# Side-chain swaps in a nanobody against an MIP18 family-like domain

The target is an MIP18 family-like domain-containing protein from Actinomycetes, and the sequence used here may be one domain of it. The site consists mostly of loops, with some helical residues, and combines a hydrophobic patch with acidic and hydroxyl-bearing side chains.

Target sequence: MTTPTTPSPTTVADVEEAMRDVIDPELGINVVDLGLVYGIMLEQNTAVIDMTLTSAACPLTDVIEDQSAQALDGLVDGFRINWVWMPPWGPEKITSDGREQMRALGFNI

The binder is a nanobody (VHH) of 123 residues, with three binding loops, CDR1 to CDR3.

Starting sequence: QVQLVESGGGLVQPGGSLRLSCAASGFLFDHYSMTWVRQAPGKGPEWIATINVLGRTRYDDSTKGRFTISRDNAKNTLYLQMTSLKPEDTALYYCAKDKSFLGSIYSYEYDYRGPGTQVTVSS

Backbone model:
């Protein structure tokens, strides 16, 4: 009889990948590809995520928090989002995949 | 250099309609949210409507259903279609550029505005 396989610990990369399911509701592009995730830390299987938006908007923070809860459910024991506005977000933070998505929407980016 | 130039204002009777235009130049118009604001004599500025880069809109409650914001990115032009105009709508109407690249329809941070176009609703 084998012992139960212990799951591998959740990594920062696992959290980042899960956050690709979290969508900016005004742009329809995930927060990672828009460059809105400034940093991820894991503290005893609790994710601490530094995030911004293209501009400060109170109702969007609530939407993003709700989506993040769904995306991270079962992956971490808890999470919190630190909303940061410095440095200000700029288009240089958009990933190559995000730029492809923006071009498909008709942006010259 | 950023320029915003409004047109289409004038004198109109109650119940009438006007279409305001805002011609934009000197920036990548299609990458910024755009806003209409009005200011009546003796009052502070009043936000009317905002449209984002993908055409999502948000409206002030007092004009919702009567005013429609739109944009034509090919012409670098923002529009406000106003209907069922009331004397209370008398104001200087101006467009404003959101400060942030790809900014939210909930943003109130503008870095440029136009000189405005006067709308007067009177019998």
């Amino acid at each position: 009889m084998t012992t139960p396989t212990t799951p591998s610990p959740t990594t920062v990369a696992d959290v980042e990948e899960a956050m690709r399911d979290v969508i900016d509701p005004e742009l329809g592009i995930n927060v990672v590809d828009l460059g809105l995730v400034y940093g991820i830390m894991l503290e005893q299987n609790t994710a601490v995520i530094d995030m911004t938006l293209t501009s400060a908007a109170c109702p969007l923070t609530d939407v993003i928090e709700d989506q993040s809860a769904q995306a991270l459910d079962g992956l971490v024991d808890g999470f919190r989002i630190n909303w940061v506005w410095m440095p200000p977000w700029g288009p240089e933070k958009i990933t190559s995949d995000g730029r492809e998505q923006m071009r498909a929407l008709g942006f010259n980016i | 250099q950023v320029q915003l130039v409004e047109s289409g204002g004038g004198l109109v009777q109650p119940g009438g309609s006007l279409r305001l235009s805002c011609a934009a130049s000197g920036f990548l118009f299609d990458h910024y949210s755009m806003t209409w604001v009005r200011q009546a004599p003796g009052k502070g500025p009043e936000w009317i409507a905002t449209i984002n880069v993908l055409g999502r809109t948000r409206y002030d409650d007092s004009t919702k259903g009567r005013f429609t914001i739109s944009r034509d990115n090919a012409k670098n032009t923002l529009y406000l279609q106003m209907t069922s105009l009331k004397p209370e709508d008398t104001a200087l109407y101006y467009c404003a550029k959101d400060k942030s690249f790809l900014g939210s329809i909930y943003s109130y941070e503008y870095d440029y505005r136009g000189p405005g176009t006067q709308v007067t609703v009177s019998s």

Numbering is sequential along each chain and follows no antibody scheme. All structures, and all verdicts on whether a swap strengthens, weakens or preserves binding, are computed rather than measured. Each mutant is made from, and compared with, the incumbent, meaning the best design so far.

## N52L

Binder Asn52, in CDR2, hydrogen-bonds to the backbone of target Glu26 and is swapped for leucine. The predicted affinity conferred by N52L trails that of the incumbent by a wide margin. The mutant cannot be placed reliably on the target. A purely aliphatic side chain may be a poor neighbor for this acidic loop residue.

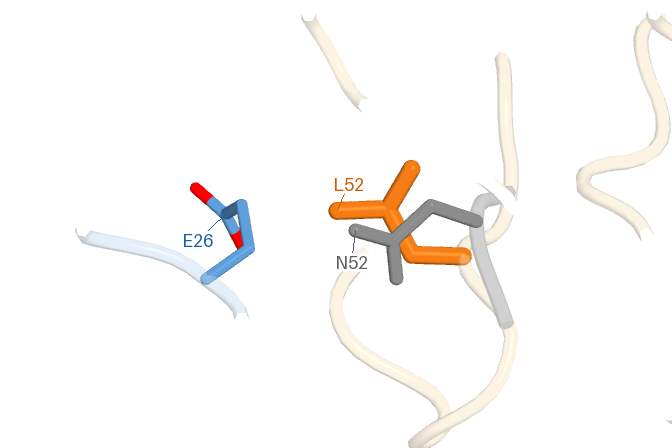
N52L is shown beside target Glu26, with the old side chain gray, the new one orange and target residues blue, as in all close-ups. Each close-up shows one of several predicted models, with close polar atoms joined by dashes; the text follows the consensus of the predictions, so the two can differ.

## F101V and Y106G

Two CDR3 rings are replaced: Phe101, which rests on target Trp89 and Pro91, and Tyr106, which lies against target Pro59. With both swaps introduced, predicted affinity falls steeply. No dependable binding mode emerges. Aromatic rings stack well on proline, so lost packing is a plausible cause, though the cost cannot be divided between the swaps.

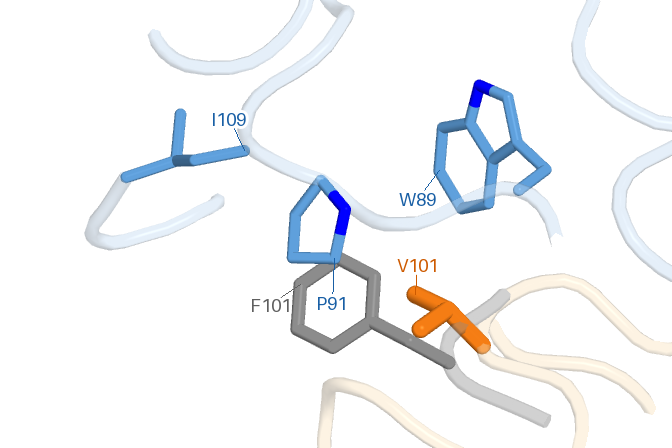
F101V is shown with target Trp89, Pro91 and Ile109, the mutant laid onto the earlier design's pose.

## L54K and S104R

These swaps put positive charges at CDR2 Leu54, which contacts target Leu27 and Phe107, and at CDR3 Ser104, which hydrogen-bonds to target Glu26 and, through its backbone, to Ser55. The computed result is a large loss of binding relative to the incumbent. The geometry of the complex becomes uncertain. Lysine may bring charge onto a hydrophobic surface, and arginine may be too long for the serine's place; either could suffice.

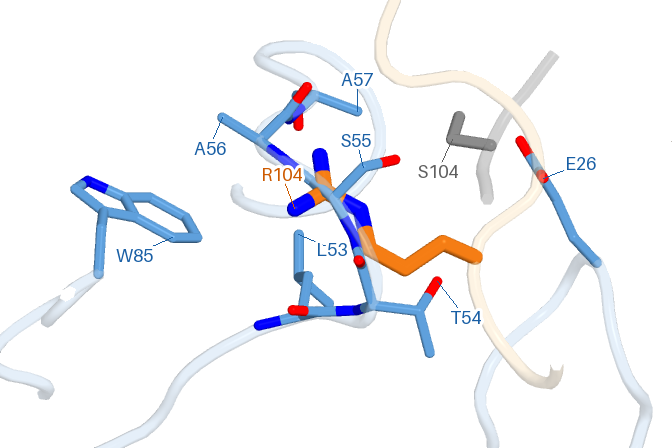
S104R is overlaid on the earlier design's pose, with target residues including Glu26, Thr54, Ser55 and Trp85.

## G103N

Gly103 of CDR3, here changed to asparagine, only grazes target Glu26, Thr54 and Ser55. The binder carrying G103N is predicted to underperform the incumbent severely. Its contacts cannot be assigned with confidence. Glycine may allow a close approach or a backbone turn that a side chain would obstruct.

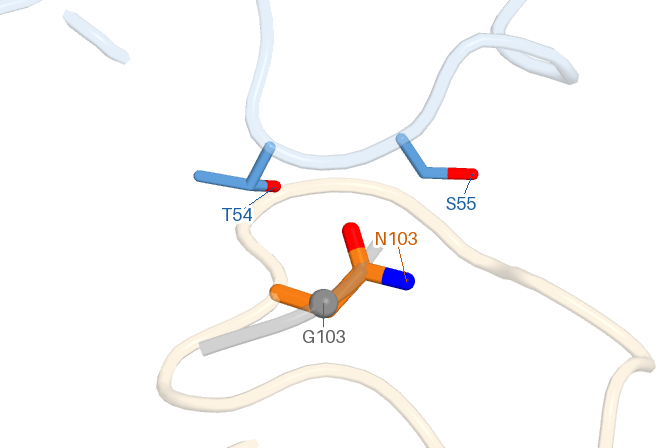
G103N is shown with target Thr54 and Ser55.

## G103S

The same glycine, lightly touching target Glu26, Thr54 and Ser55, now becomes serine. Relative to the incumbent, G103S is expected to bind far worse. Again the model settles on no reliable arrangement. Since even a small side chain is costly, the loop probably depends on glycine's flexibility or minimal size.

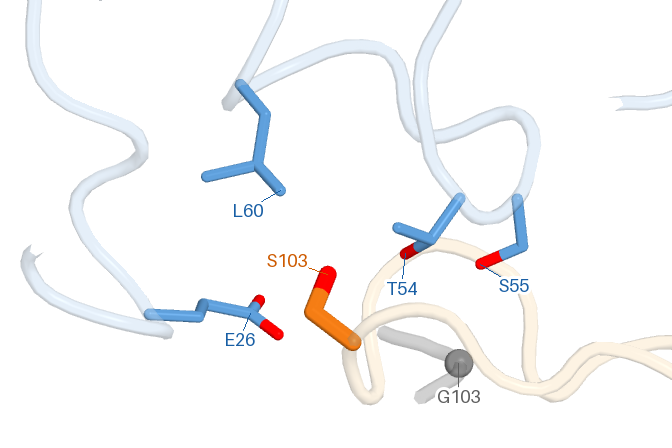
G103S is superimposed on the earlier design's pose, with target Glu26, Thr54, Ser55 and Leu60.

## Y106K

Binder Tyr106, the CDR3 ring against target Pro59, is swapped for lysine. The modelled affinity conferred by Y106K lags far behind the incumbent's. There is no trustworthy complex to inspect. A flexible, charged chain is presumably a poor substitute for a flat ring on proline.

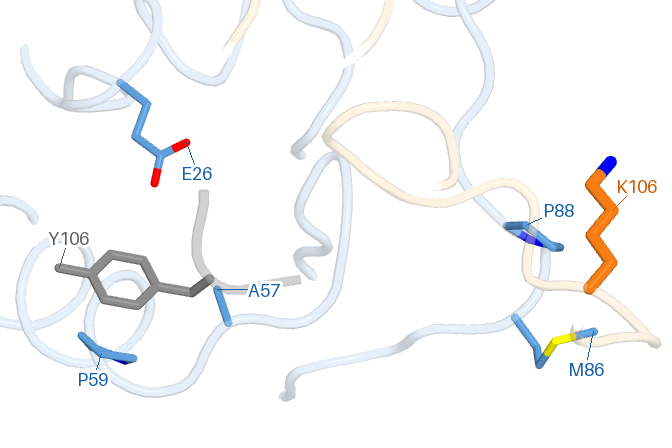
Y106K is laid onto the earlier design's pose, with target residues including Glu26, Ala57 and Pro59.

## S107N

Ser107 in CDR3, which makes marginal contact with target Ser55, becomes asparagine. With S107N introduced, predicted affinity falls. The mutant's placement is uncertain, and the serine's slight contact does not explain the loss.

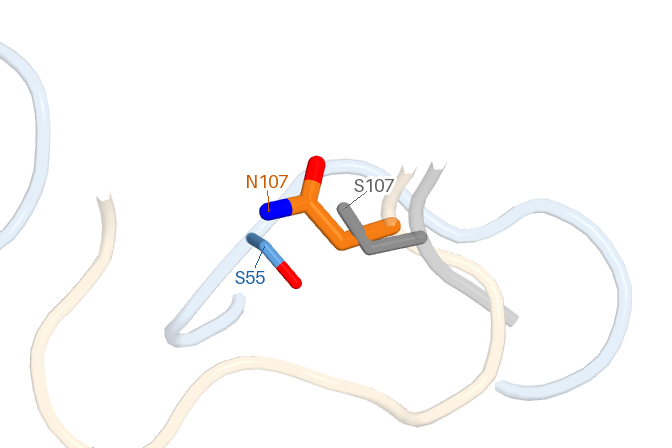
S107N is shown with target Ser55.

## S100N

Ser100 in CDR3, which just brushes target Thr54 and Ser55, also becomes asparagine. The result for S100N is a gain in predicted binding, and this mutant becomes the incumbent. Asn100 forms a hydrogen bond to target Ser55. The somewhat longer amide probably reaches a polar loop that serine can only skim.

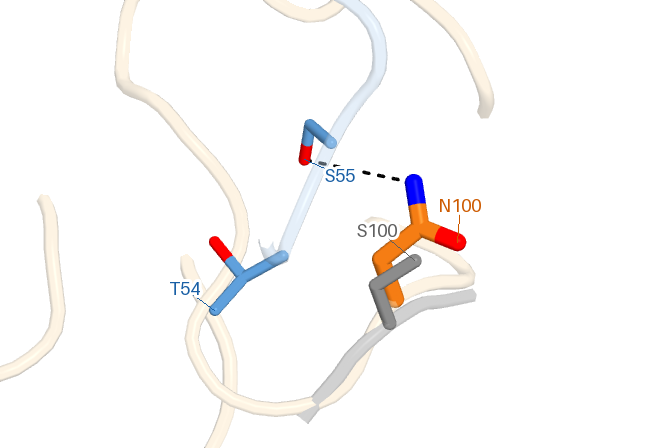
S100N is shown with target Thr54 and Ser55.

## V53I

Val53 of CDR2 sits against target Phe107, and isoleucine enlarges it by one carbon. The binder carrying V53I greatly underperforms the incumbent in predicted binding. No well-defined complex results. Both residues are hydrophobic and branched, so the likely problem is a lack of room.

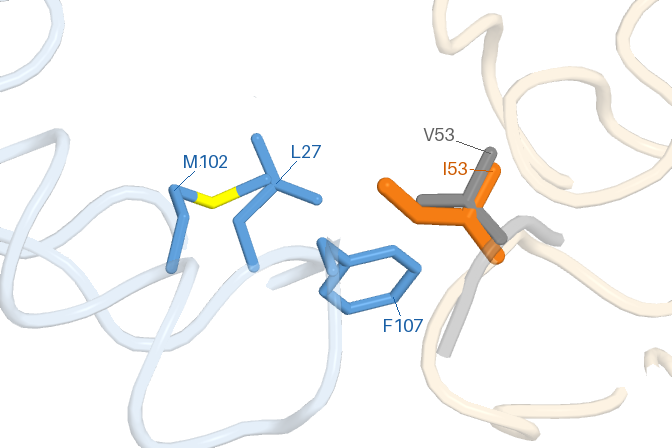
V53I is shown with target Leu27, Met102 and Phe107.

## R56V and L102M

CDR2 Arg56 hydrogen-bonds to the backbone of target Pro25 and leans on Glu26. CDR3 Leu102 nestles among target Leu27, Thr54, Trp89 and Met102, with a hydrogen bond from its backbone to Thr54. Relative to the incumbent, the double mutant is expected to bind worse.

Val56 loses the hydrogen bond and scarcely reaches target Glu26. The binder's new methionine keeps the backbone bond and the contacts with target Leu27 and Met102, but trades packing on Thr54 and Trp89 for Phe107. Either the shorter side chain at 56 or the altered fit at 102 could be responsible.

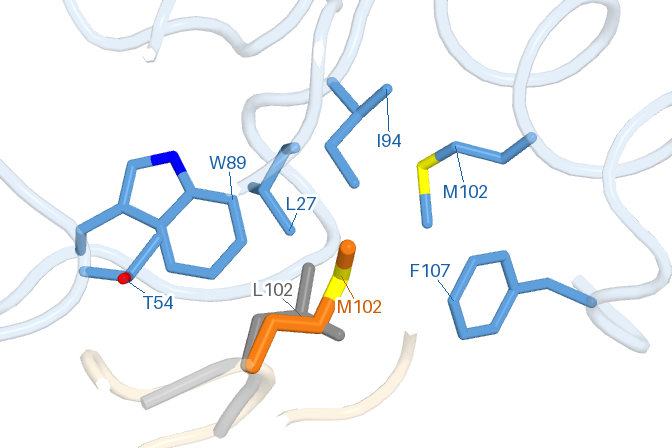
L102M is shown with target Leu27, Thr54, Trp89, Ile94, Met102 and Phe107.

## H31W

His31 in CDR1, which contacts target Phe107, is swapped for tryptophan. The predicted affinity conferred by H31W far exceeds that of the incumbent, and the swap is carried forward with S100N.

Trp31 retains target Phe107 and extends over Pro91, Met102 and Ile109. The broad indole probably covers hydrophobic surface that the smaller, more polar histidine leaves unused. Polar contacts shift too: binder Asn52 gains a hydrogen bond to target Glu26, and binder Asn100 exchanges its bond to target Ser55 for one to the backbone of Thr54.

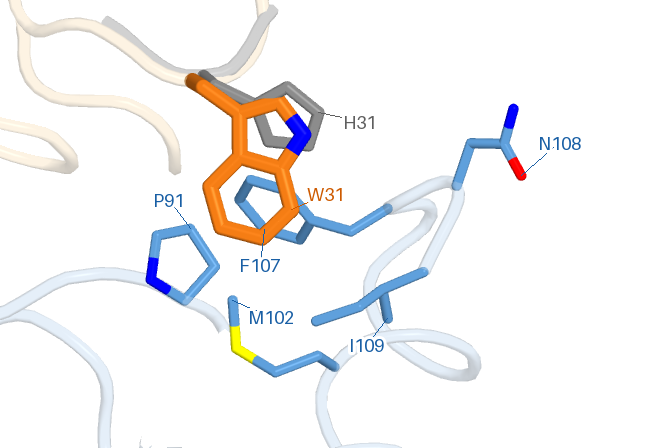
H31W is shown with target Pro91, Met102, Phe107, Asn108 and Ile109.

## L54N and Y106W

In the incumbent, CDR2 Leu54 lies against target Leu27, Leu105 and Phe107, while CDR3 Tyr106 covers target Ala57, Pro59 and Leu60. With asparagine and tryptophan introduced at these respective positions, computed affinity drops sharply.

Asn54 hydrogen-bonds to the backbone of target Glu26 but gives up the hydrophobic contacts, whereas Trp106 keeps the tyrosine's partners. This suggests that the new hydrogen bond does not repay the lost packing at 54, although a cost from the bulkier tryptophan cannot be excluded.

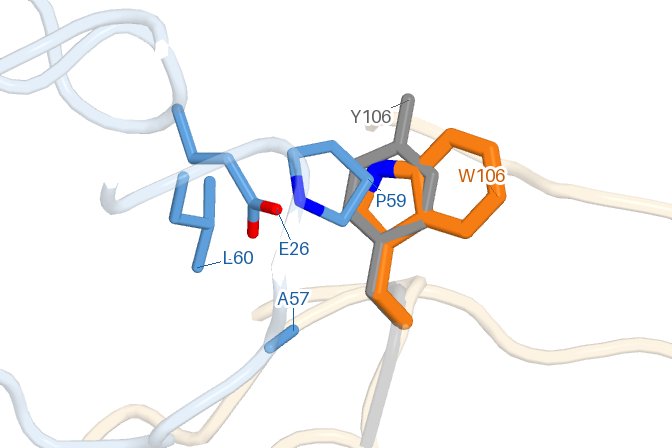
Y106W is shown with target Glu26, Ala57, Pro59 and Leu60.

## Y106L

Binder Tyr106, on target Ala57, Pro59 and Leu60, is changed to leucine. The result for Y106L is a large predicted loss relative to the incumbent. The model gives no convincing orientation for the binder. Hydrophobicity alone seems insufficient here, and the tyrosine's shape or hydroxyl may matter.

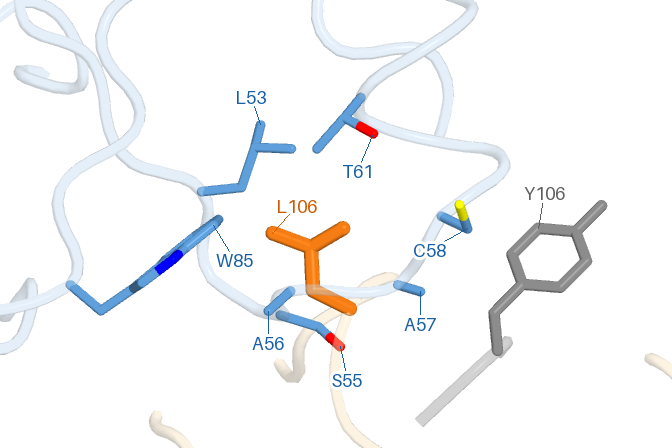
Y106L is overlaid on the earlier design's pose, with target residues including Ser55, Ala57, Cys58 and Trp85.

## N52H and F101P

CDR2 Asn52, hydrogen-bonded to target Glu26, becomes histidine, and CDR3 Phe101, on target Trp89 and Pro91, becomes proline. The binder carrying both swaps is predicted to outperform the incumbent and takes its place.

His52 packs against target Glu26 without the hydrogen bond, and Pro101 keeps only target Pro91. Binder Arg56 loses its contacts with target Pro25 and Glu26, and binder Asn100 its bond to target Thr54. These mostly lost contacts do not explain the gain. Proline might stiffen CDR3 in a useful shape, but neither swap can be credited alone.

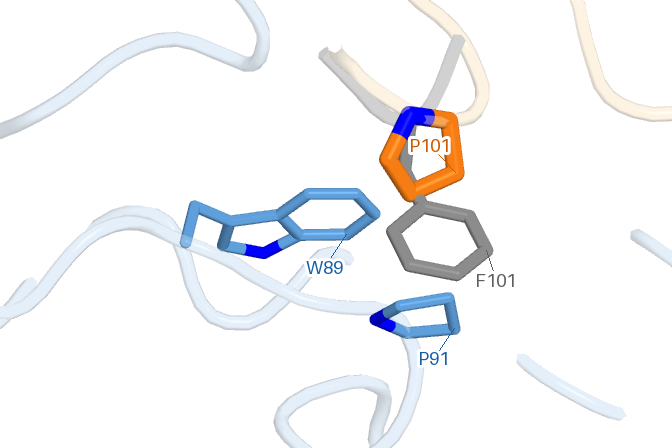
F101P is shown with target Trp89 and Pro91.

## S104A

Alanine removes the hydroxyl of CDR3 Ser104, a residue that hydrogen-bonds to target Glu26 and, by its backbone, to Ser55. Relative to the incumbent, S104A is expected to bind much more weakly. The complex is no longer modelled with confidence. Since alanine adds no bulk, the likeliest cause is loss of the bond between hydroxyl and carboxylate.

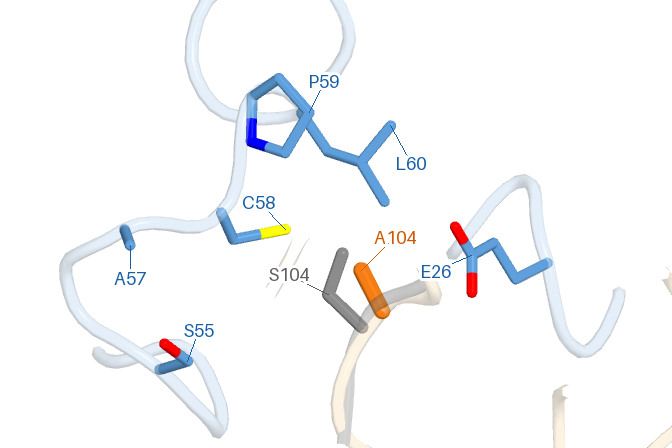
S104A is shown with target Glu26, Ser55, Ala57, Cys58, Pro59 and Leu60.

## N100R

CDR3 Asn100, now only in light contact with target Thr54 and Ser55, is swapped for arginine. The predicted affinity conferred by N100R trails that of the incumbent. Arg100 skims the same target residues and Pro88 without forming a hydrogen bond. A long, charged side chain with no partner may suit this spot less than a compact amide.

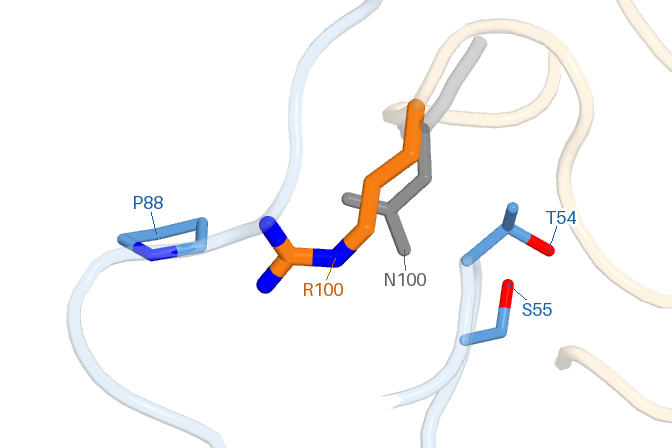
N100R is shown with target Thr54, Ser55 and Pro88.

## The design carrying H31W, N52H, S100N and F101P

The best design overall combines these four swaps. It is predicted to bind far better than the start, and its interface is modelled with confidence.

Final sequence: QVQLVESGGGLVQPGGSLRLSCAASGFLFDWYSMTWVRQAPGKGPEWIATIHVLGRTRYDDSTKGRFTISRDNAKNTLYLQMTSLKPEDTALYYCAKDKNPLGSIYSYEYDYRGPGTQVTVSS

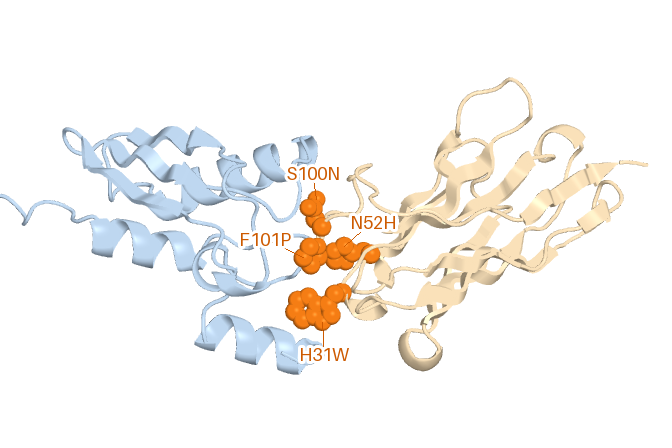
The whole final complex is shown with the target pale blue, the binder pale orange and the side chains that differ from the start as orange spheres.

## What this target wants from a binder

The predictions favor broad, well-fitted cover of the target's hydrophobic patch around Leu27, Pro91, Met102 and Phe107. Tryptophan at binder position 31 gives the clearest gain, alongside valine at 53 and leucines at 54 and 102, although the leucines are varied only in double mutants.

At target Glu26, Thr54 and Ser55, they favor a compact CDR3, with asparagine at 100, glycine at 103 and a serine hydroxyl at 104. The backbones of binder Leu102, Ser104 and Ile105 supply further hydrogen bonds. Binder His52 and Pro101 are favored as a pair. Binder Tyr106 is not among the final model's main contacts, yet every mutant that replaces it fares far worse.

The predictions argue against extra bulk at binder positions 53, 103 and 107, leucine at 52 and arginine at 100, and probably against polar or charged residues at 54. They also discourage treating a lightly contacting residue as free to change: at binder Gly103, even serine carries a large predicted cost.